Client: The site that catches my eye features a methionine on a helix of the target, a bacterial response regulatory domain-containing protein. The binder is a nanobody.

Target: MQDGKYVIMLIDDDPDFIAAMKMILEANGYIIKEAKSAEEGLKKYKSINPDLILVDLMMEEVDSGTNFVKELKLLGNKAPVFLLSAAGDEMTGNVDYTELGFAGVFQKPIQNERLLNVLKAKLK

Starting binder: QVQLQESGGGLVQPGGSLRLSCAASGSTSRIYLMGWYRQDPGKGRELVALISGGILIHYAGSVKGRFTISRDNAKNTVYLEMSSLKPEDTAVYYCNANVAITRSSAQGFWGQGTQVTVSS

Here is the predicted structure of the unmutated complex.
Amino acid sequence: MQDGKYVIMLIDDDPDFIAAMKMILEANGYIIKEAKSAEEGLKKYKSINPDLILVDLMMEEVDSGTNFVKELKLLGNKAPVFLLSAAGDEMTGNVDYTELGFAGVFQKPIQNERLLNVLKAKLK
Amino acid sequence: QVQLQESGGGLVQPGGSLRLSCAASGSTSRIYLMGWYRQDPGKGRELVALISGGILIHYAGSVKGRFTISRDNAKNTVYLEMSSLKPEDTAVYYCNANVAITRSSAQGFWGQGTQVTVSS
Repeated sequence: MQDGKYVIMLIDDDPDFIAAMKMILEANGYIIKEAKSAEEGLKKYKSINPDLILVDLMMEEVDSGTNFVKELKLLGNKAPVFLLSAAGDEMTGNVDYTELGFAGVFQKPIQNERLLNVLKAKLK
Repeated sequence: QVQLQESGGGLVQPGGSLRLSCAASGSTSRIYLMGWYRQDPGKGRELVALISGGILIHYAGSVKGRFTISRDNAKNTVYLEMSSLKPEDTAVYYCNANVAITRSSAQGFWGQGTQVTVSS
């Protein structure tokens, strides 16, 4: 939490999506800190000290050795982590996201009202 | 379009090891998730393992600790290292790749399958 506002870390390599999410979340009283890869997000984690993390599954990652969820646990992360995914994804329905350590999944395109309601519920 | 070619299947004794490979070709730049499924005759496909480019690695409970999935991005290839094989692991193993079609939609592609037989 910074300046009385919750801090959300958004990990996504799509600059248009980042800009859209910043506009919506900042208008609703959140601070947004972005990272363009899982590796960058891990490097920034301690300085950002996020209250919630949104991480895109659909990123084309050049550093395939990173396991973001495991590395967050090693850093002592307590912030809920939400996975961003797409319609038509073969993973949907086959994986228990809570077993993987995710608090939930949002499918793109993101429905703003659903996102804001979940954030209010998780960040009280 | 993405084409997937599995290899490395075969006949092995219980307790043995195999390494499956899946090479992706075609429009591979937007592959964000790859995995292995397996299927017995007359049944649906069962998830075995998934890997993304830095976000998650997941295993079915029945194979955890025995199988290892890995990815070589330079070769667009995913591997399944199978050890301590059991007769129950006998199946056709299918490679799957999920490709981002747009920033909010994806399409799955499947290989033709490779047979793994664990014979006591």

Consultant: That is Met91, numbering each chain sequentially. All structures and binding effects here come from computation, not measurement.

Client: In CDR1, binder Tyr32 contacts target Leu57 and Met58 and hydrogen-bonds to Asp89, while binder Leu33 meets Met91. CDR3's Ala100 grazes target Met58. Would Y32F, L33K and A100P together bind better or worse?

Consultant: Worse, by prediction, with no reliable pose. Losing the hydroxyl or putting charge beside methionine could be responsible.

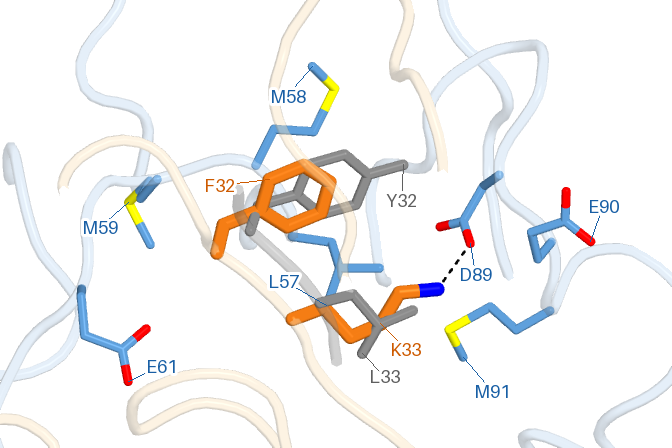
Y32F and L33K near target Leu57, Asp89 and Met91, with old side chains gray, new ones orange and target residues blue. Here and below, any dashes link polar atoms that lie close in one sampled model; only those that persist from model to model count as bonds in the text.

Client: CDR2's Gly54 makes a backbone hydrogen bond with target Phe68. How should G54S rank against the starting design?

Consultant: Above it in predicted binding, making it the incumbent. Serine keeps that bond, hydrogen-bonds to target Glu61 and touches Thr66, which may help in this background.

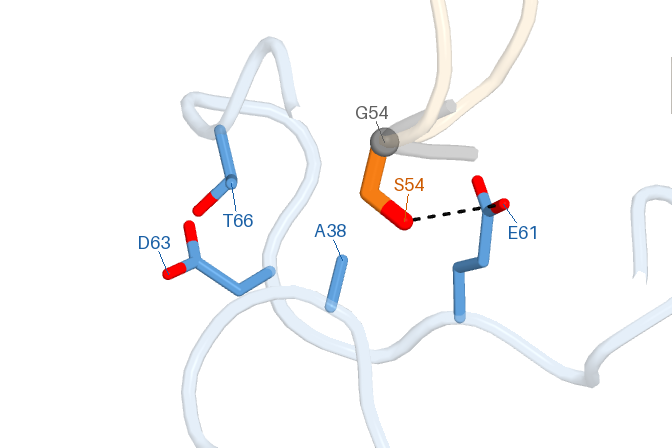
G54S near target Glu61 and Thr66.

Client: Does Y32M, replacing the ring against target Leu57 and Met58, improve binding?

Consultant: No, predicted binding is far worse, without a credible pose. Methionine presumably cannot replace the ring's packing and the hydroxyl's bond to target Asp89.

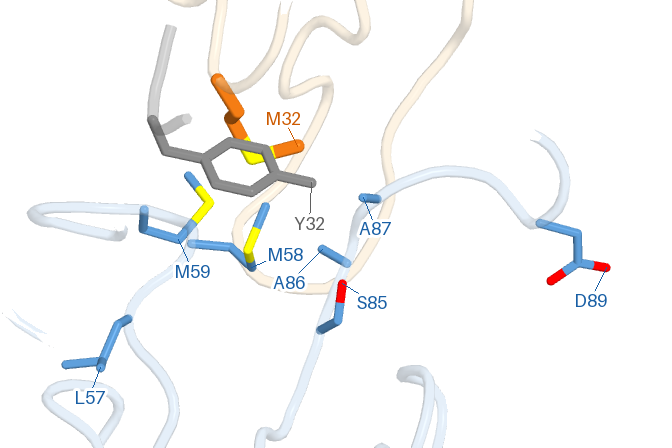
Y32M near target Leu57, Met58 and Asp89.

Client: Binder Arg30 grazes target Met58 and Glu60; binder Ile55 contacts Leu57 and bonds to Val69 through the backbone. Is binding impaired by R30G, Y32S and I55L?

Consultant: Yes, severely in the prediction, and no pose is trustworthy. Losing Tyr32 again may suffice to explain it.

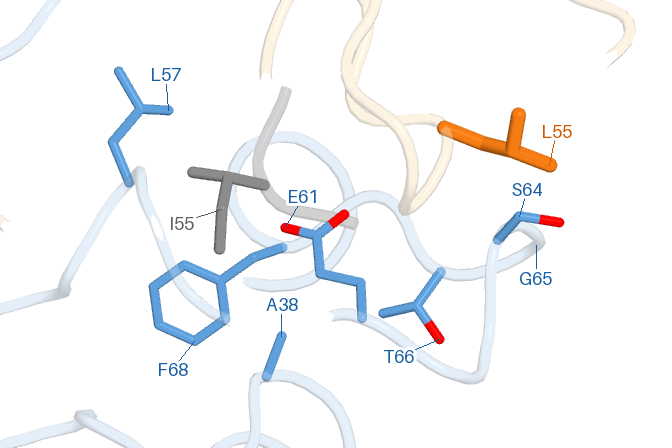
I55L, overlaid on the earlier pose, near target Leu57 and Phe68.

Client: Binder Leu50 touches target Met91, Arg103 salt-bridges to target Asp14, and Ser104 meets target Lys108. Do L50V, R103H and S104N leave the target bound more firmly?

Consultant: Yes, more firmly in the model, so all are kept. Val50 grazes target Val95, His103 touches Asp14 without the salt bridge, and Asn104 retains Lys108 while adding a backbone bond to Ala87. Binder Leu47 and Leu56 gain target Asn94 and Leu100, suggesting better seating overall.

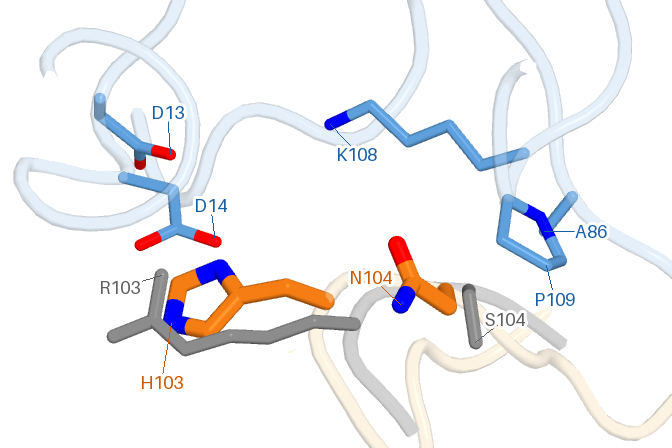
S104N and R103H near target Asp14 and Lys108.

Client: Binder His58 contacts target Val95 and Leu100, Asn98 bonds to target Glu90's backbone, and Ser105 grazes target Met58, Ala86 and Ala87. Could H58Y, N98A and S105Q weaken the interaction?

Consultant: Unlikely; they are predicted to strengthen it, giving a new incumbent. Tyr58 adds target Asp96, Ala98 rests against Asp89, and Gln105 still only grazes. The larger ring may cover its patch better, but the credit cannot be divided.

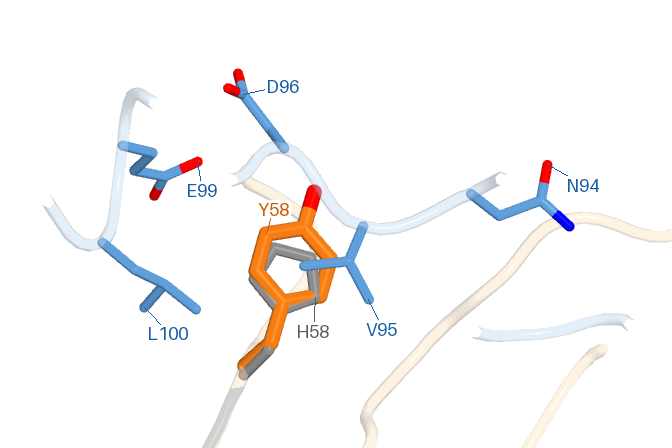
H58Y near target Val95, Asp96 and Leu100.

Client: Binder Val50 now touches target Met91. Better or worse after the reversion V50L?

Consultant: Worse, the model suggests. Leucine also reaches target Thr92, and some new contacts form elsewhere, but Tyr32 loses its bond to Asp89 and Leu33 loses Leu57. The extra bulk probably shifts the binder.

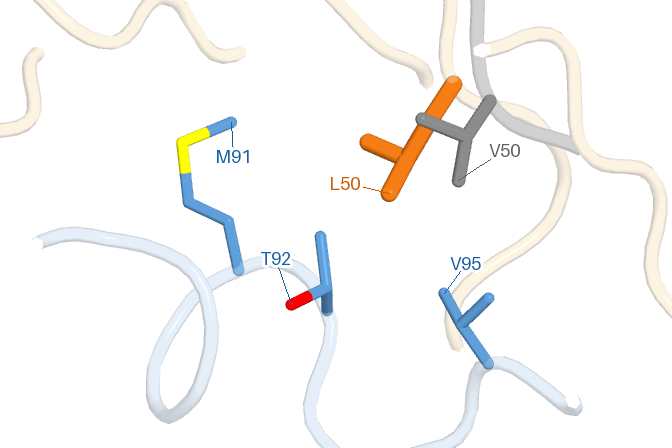
V50L near target Met91 and Thr92.

Client: Arg30 only brushes target Glu60. Where should R30S rank?

Consultant: Level in predicted binding, so the incumbent stays. Serine makes no lasting contact, suggesting the arginine contributes little.

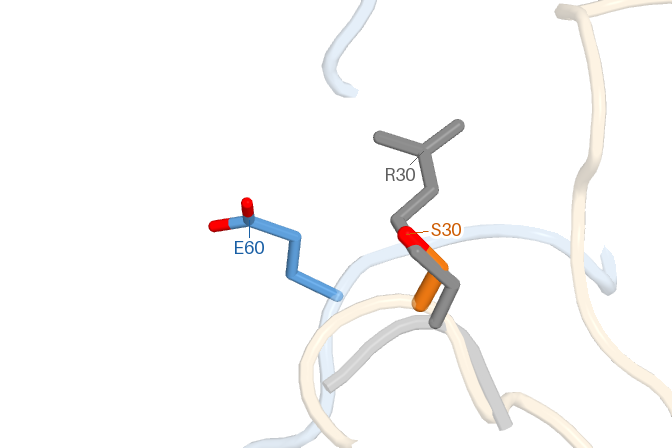
R30S near target Glu60.

Client: Tyr58 covers target Val95, Asp96 and Leu100; Asn104 meets target Lys108 and Pro109; binder Ala106 bonds to Ala87's backbone and touches Asp89. Do Y58L, N104S and A106V improve binding?

Consultant: No, they are expected to make it far worse. Leu58 loses Asp96, Ser104 loses Pro109, and Val106 trades its contacts for target Ala86. Framework contacts with target Asn94 also vanish, so the damage may be cumulative.

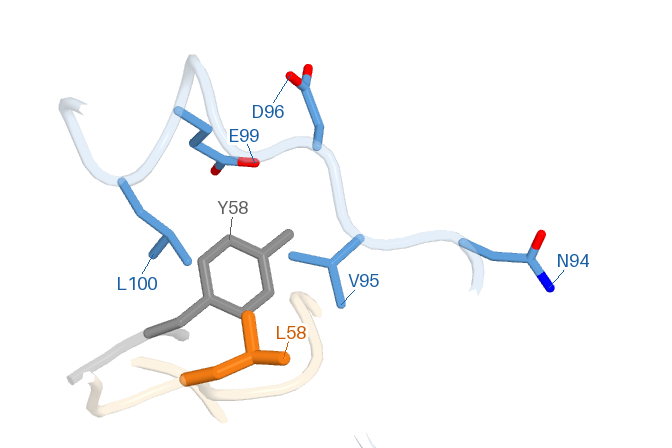
Y58L near target Val95, Asp96 and Leu100.

Client: Ser54 engages target Glu61, Thr66 and Phe68. Is binding impaired by S54G?

Consultant: No, it is predicted to be preserved, though the incumbent stays. Only glycine's backbone bond to Phe68 remains. Serine's earlier advantage apparently depends on its surroundings.

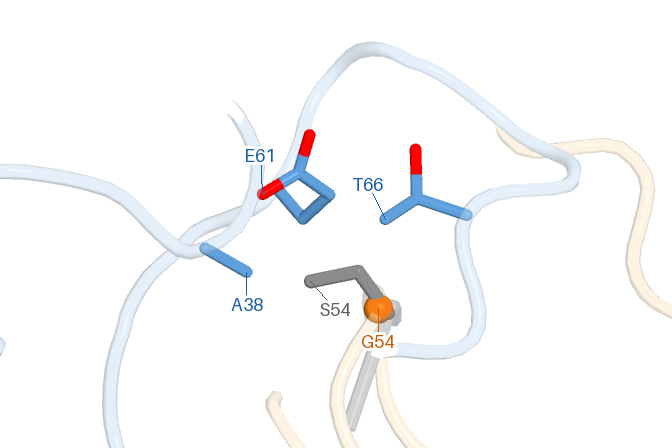
S54G near target Glu61 and Thr66.

Client: With Tyr58 on target Val95, Asp96 and Leu100, Ala98 against Asp89, and His103 hydrogen-bonded to Asp14, do Y58R, A98I and H103E give a firmer hold?

Consultant: No, a far weaker predicted hold, with no dependable pose. Glutamate could repel Asp14, isoleucine could crowd Asp89, and arginine may suit the nonpolar patch poorly.

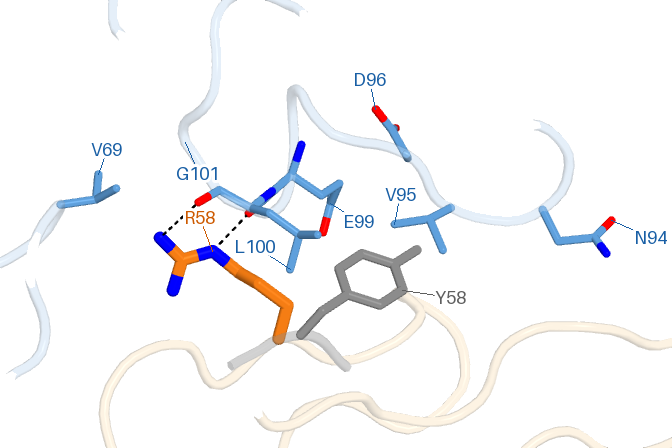
Y58R near target Val95, Asp96 and Leu100.

Client: Leu33 contacts target Leu57 and Met91. Binder Ser52 grazes Leu57, and binder Ile57 grazes target Asn67 and Leu100. Could L33Y, S52G and I57P weaken the interaction?

Consultant: Yes, greatly by prediction, and the docking becomes uncertain. Tyrosine may not fit, or glycine and proline may disturb CDR2's backbone.

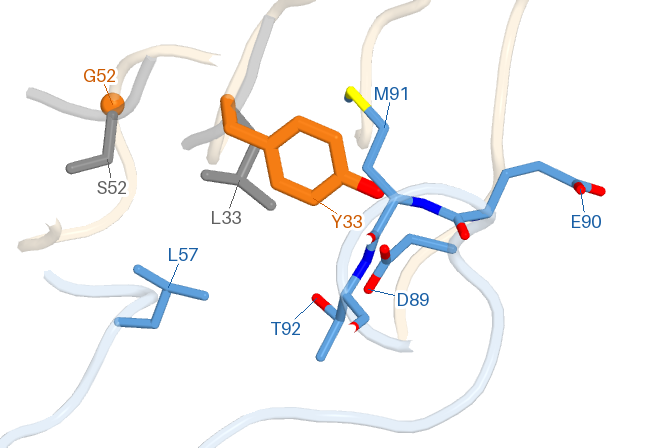
L33Y and S52G, overlaid on the earlier pose, near target Leu57 and Met91.

Client: What about combining S54G, Y58L and N104S, at the contacts with target Glu61, Asp96 and Pro109: better or worse?

Consultant: Far worse, as modelled, with no convincing pose. S54G alone is neutral, so suspicion falls on the other mutations, which also feature in the poor variant containing A106V.

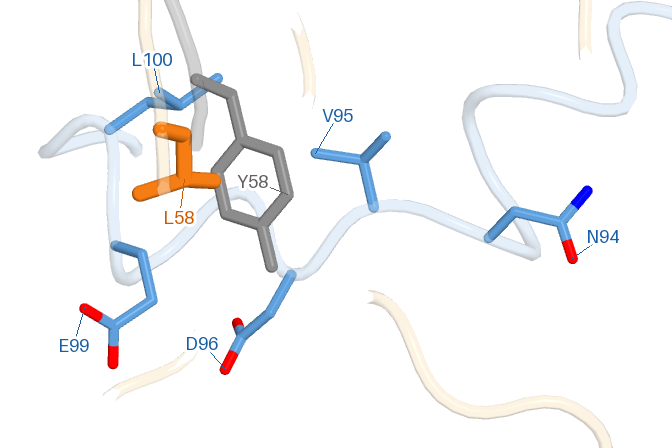
Y58L near target Val95 and Leu100.

Client: Binder Asn96 lies against target Met91. How should N96Y rank?

Consultant: Far below the incumbent in predicted binding. Yet tyrosine keeps Met91 and hydrogen-bonds to target Asp89 and Glu90's backbone. Leu33 loses target Leu57, hinting at crowding, but the contacts don't explain so large a drop.

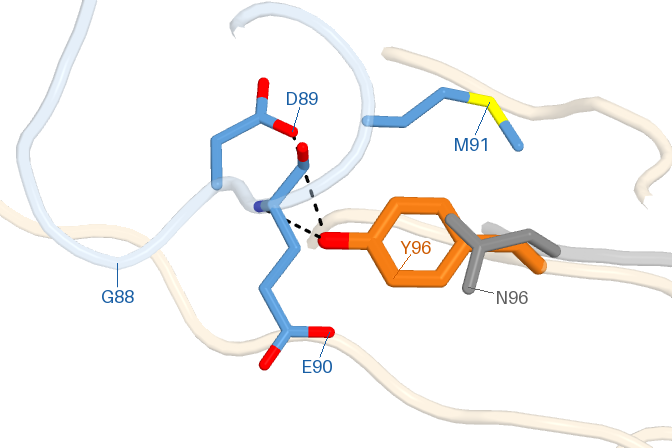
N96Y near target Asp89, Glu90 and Met91.

Client: Asn104 sits against target Lys108 and Pro109. Does N104I improve binding?

Consultant: Yes, by prediction, and it becomes the incumbent. Isoleucine keeps both partners and probably better suits proline's ring and lysine's hydrocarbon stem. Binder Ile55 also swaps packing against target Phe68 for a backbone bond with Val69.

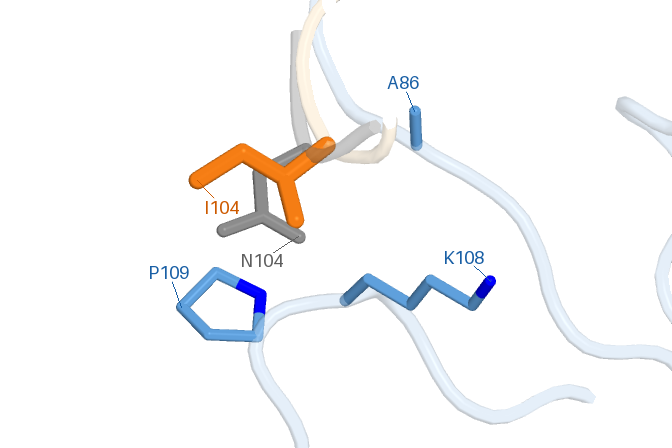
N104I near target Lys108 and Pro109.

Client: Tyr32 still engages target Leu57, Met58 and Asp89. Is binding impaired by Y32L?

Consultant: Yes, heavily in the model, which finds no reliable pose. As with methionine, hydrophobicity alone seems insufficient.

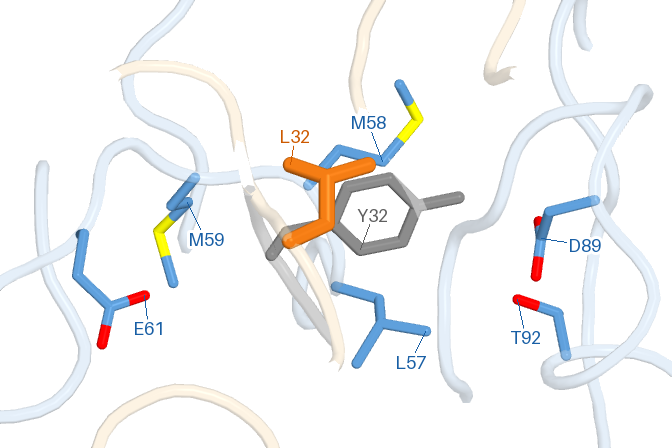
Y32L, overlaid on the earlier pose, near target Leu57, Met58 and Asp89.

Client: Ser54 bonds to target Phe68's backbone, Ile104 contacts Lys108 and Pro109, and Gln105 now bonds to Ala87's backbone. Do S54G, I104S and Q105S hold the target more firmly?

Consultant: No, less firmly, the prediction says. Gly54 keeps its bond, but Ser104 loses Pro109 and Ser105 merely grazes Ala87 and nearby residues. The CDR3 losses are the likelier cause.

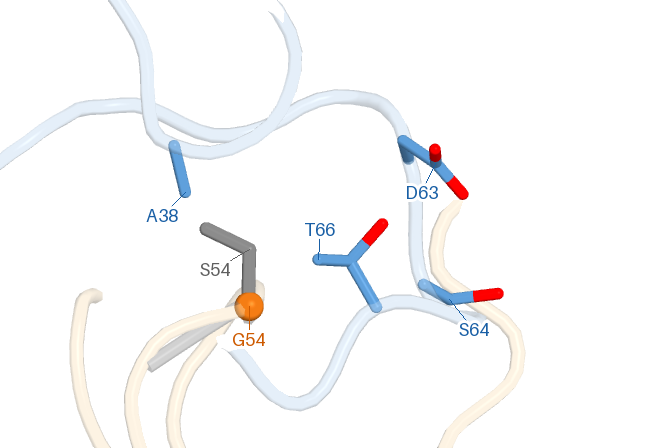
S54G near target Asp63 and Thr66.

Client: Could Y58F weaken the interaction where the ring meets target Val95, Asp96 and Leu100?

Consultant: Unlikely; predicted binding stays similar, and the incumbent remains. Phenylalanine keeps the same partners, suggesting this hydroxyl is dispensable.

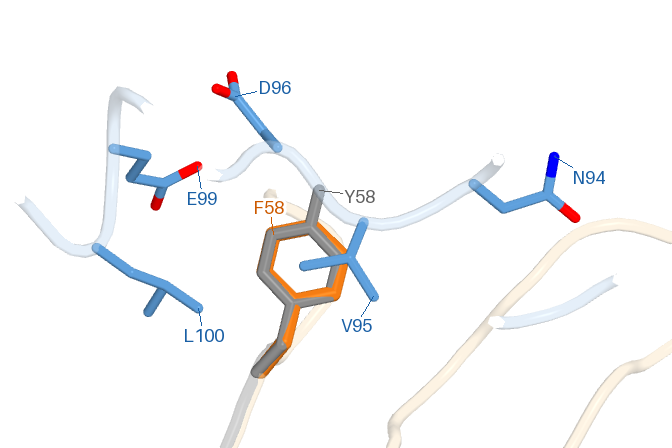
Y58F near target Val95, Asp96 and Leu100.

Client: Which design is best overall?

Consultant: The one carrying L50V, G54S, H58Y, N98A, R103H, S104I and S105Q. It has a confidently modelled interface and is predicted to bind far better than the start.

Final binder: QVQLQESGGGLVQPGGSLRLSCAASGSTSRIYLMGWYRQDPGKGRELVAVISGSILIYYAGSVKGRFTISRDNAKNTVYLEMSSLKPEDTAVYYCNAAVAITHIQAQGFWGQGTQVTVSS

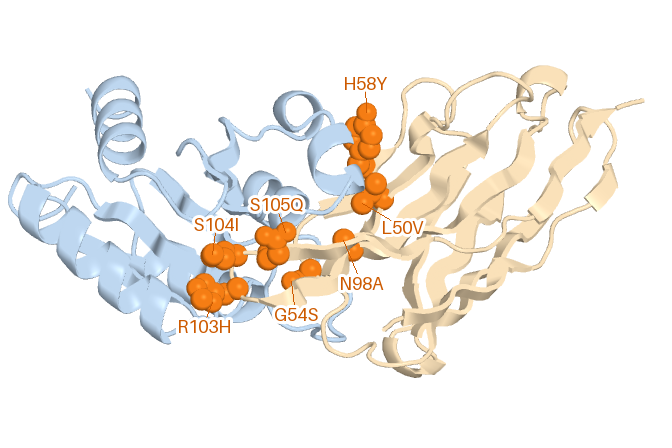
The final complex, with the target pale blue, the binder pale orange and side chains changed from the start as orange spheres.

Client: So what does this target want?

Consultant: The predictions favor tyrosine at binder position 32, packing against target Leu57 and Met58 while bonding to Asp89. Around target Met91, they favor modest side chains: binder Leu33, Val50 and Asn96. Binder position 58 seems to need an aromatic ring over target Val95 and Leu100, and position 104 prefers hydrophobic isoleucine against Lys108 and Pro109. The favored pose also has backbone bonds from CDR2 to target Phe68 and Val69, and from CDR3 to Ala87. Binder positions 30 and 54 appear more forgiving.

The predictions argue against replacing Tyr32 or enlarging positions 50 and 96, even when that adds contacts. Less certainly, since these mutations come only in combinations, they disfavor lysine or tyrosine at 33, nonaromatic residues at 58, and an acid facing target Asp14.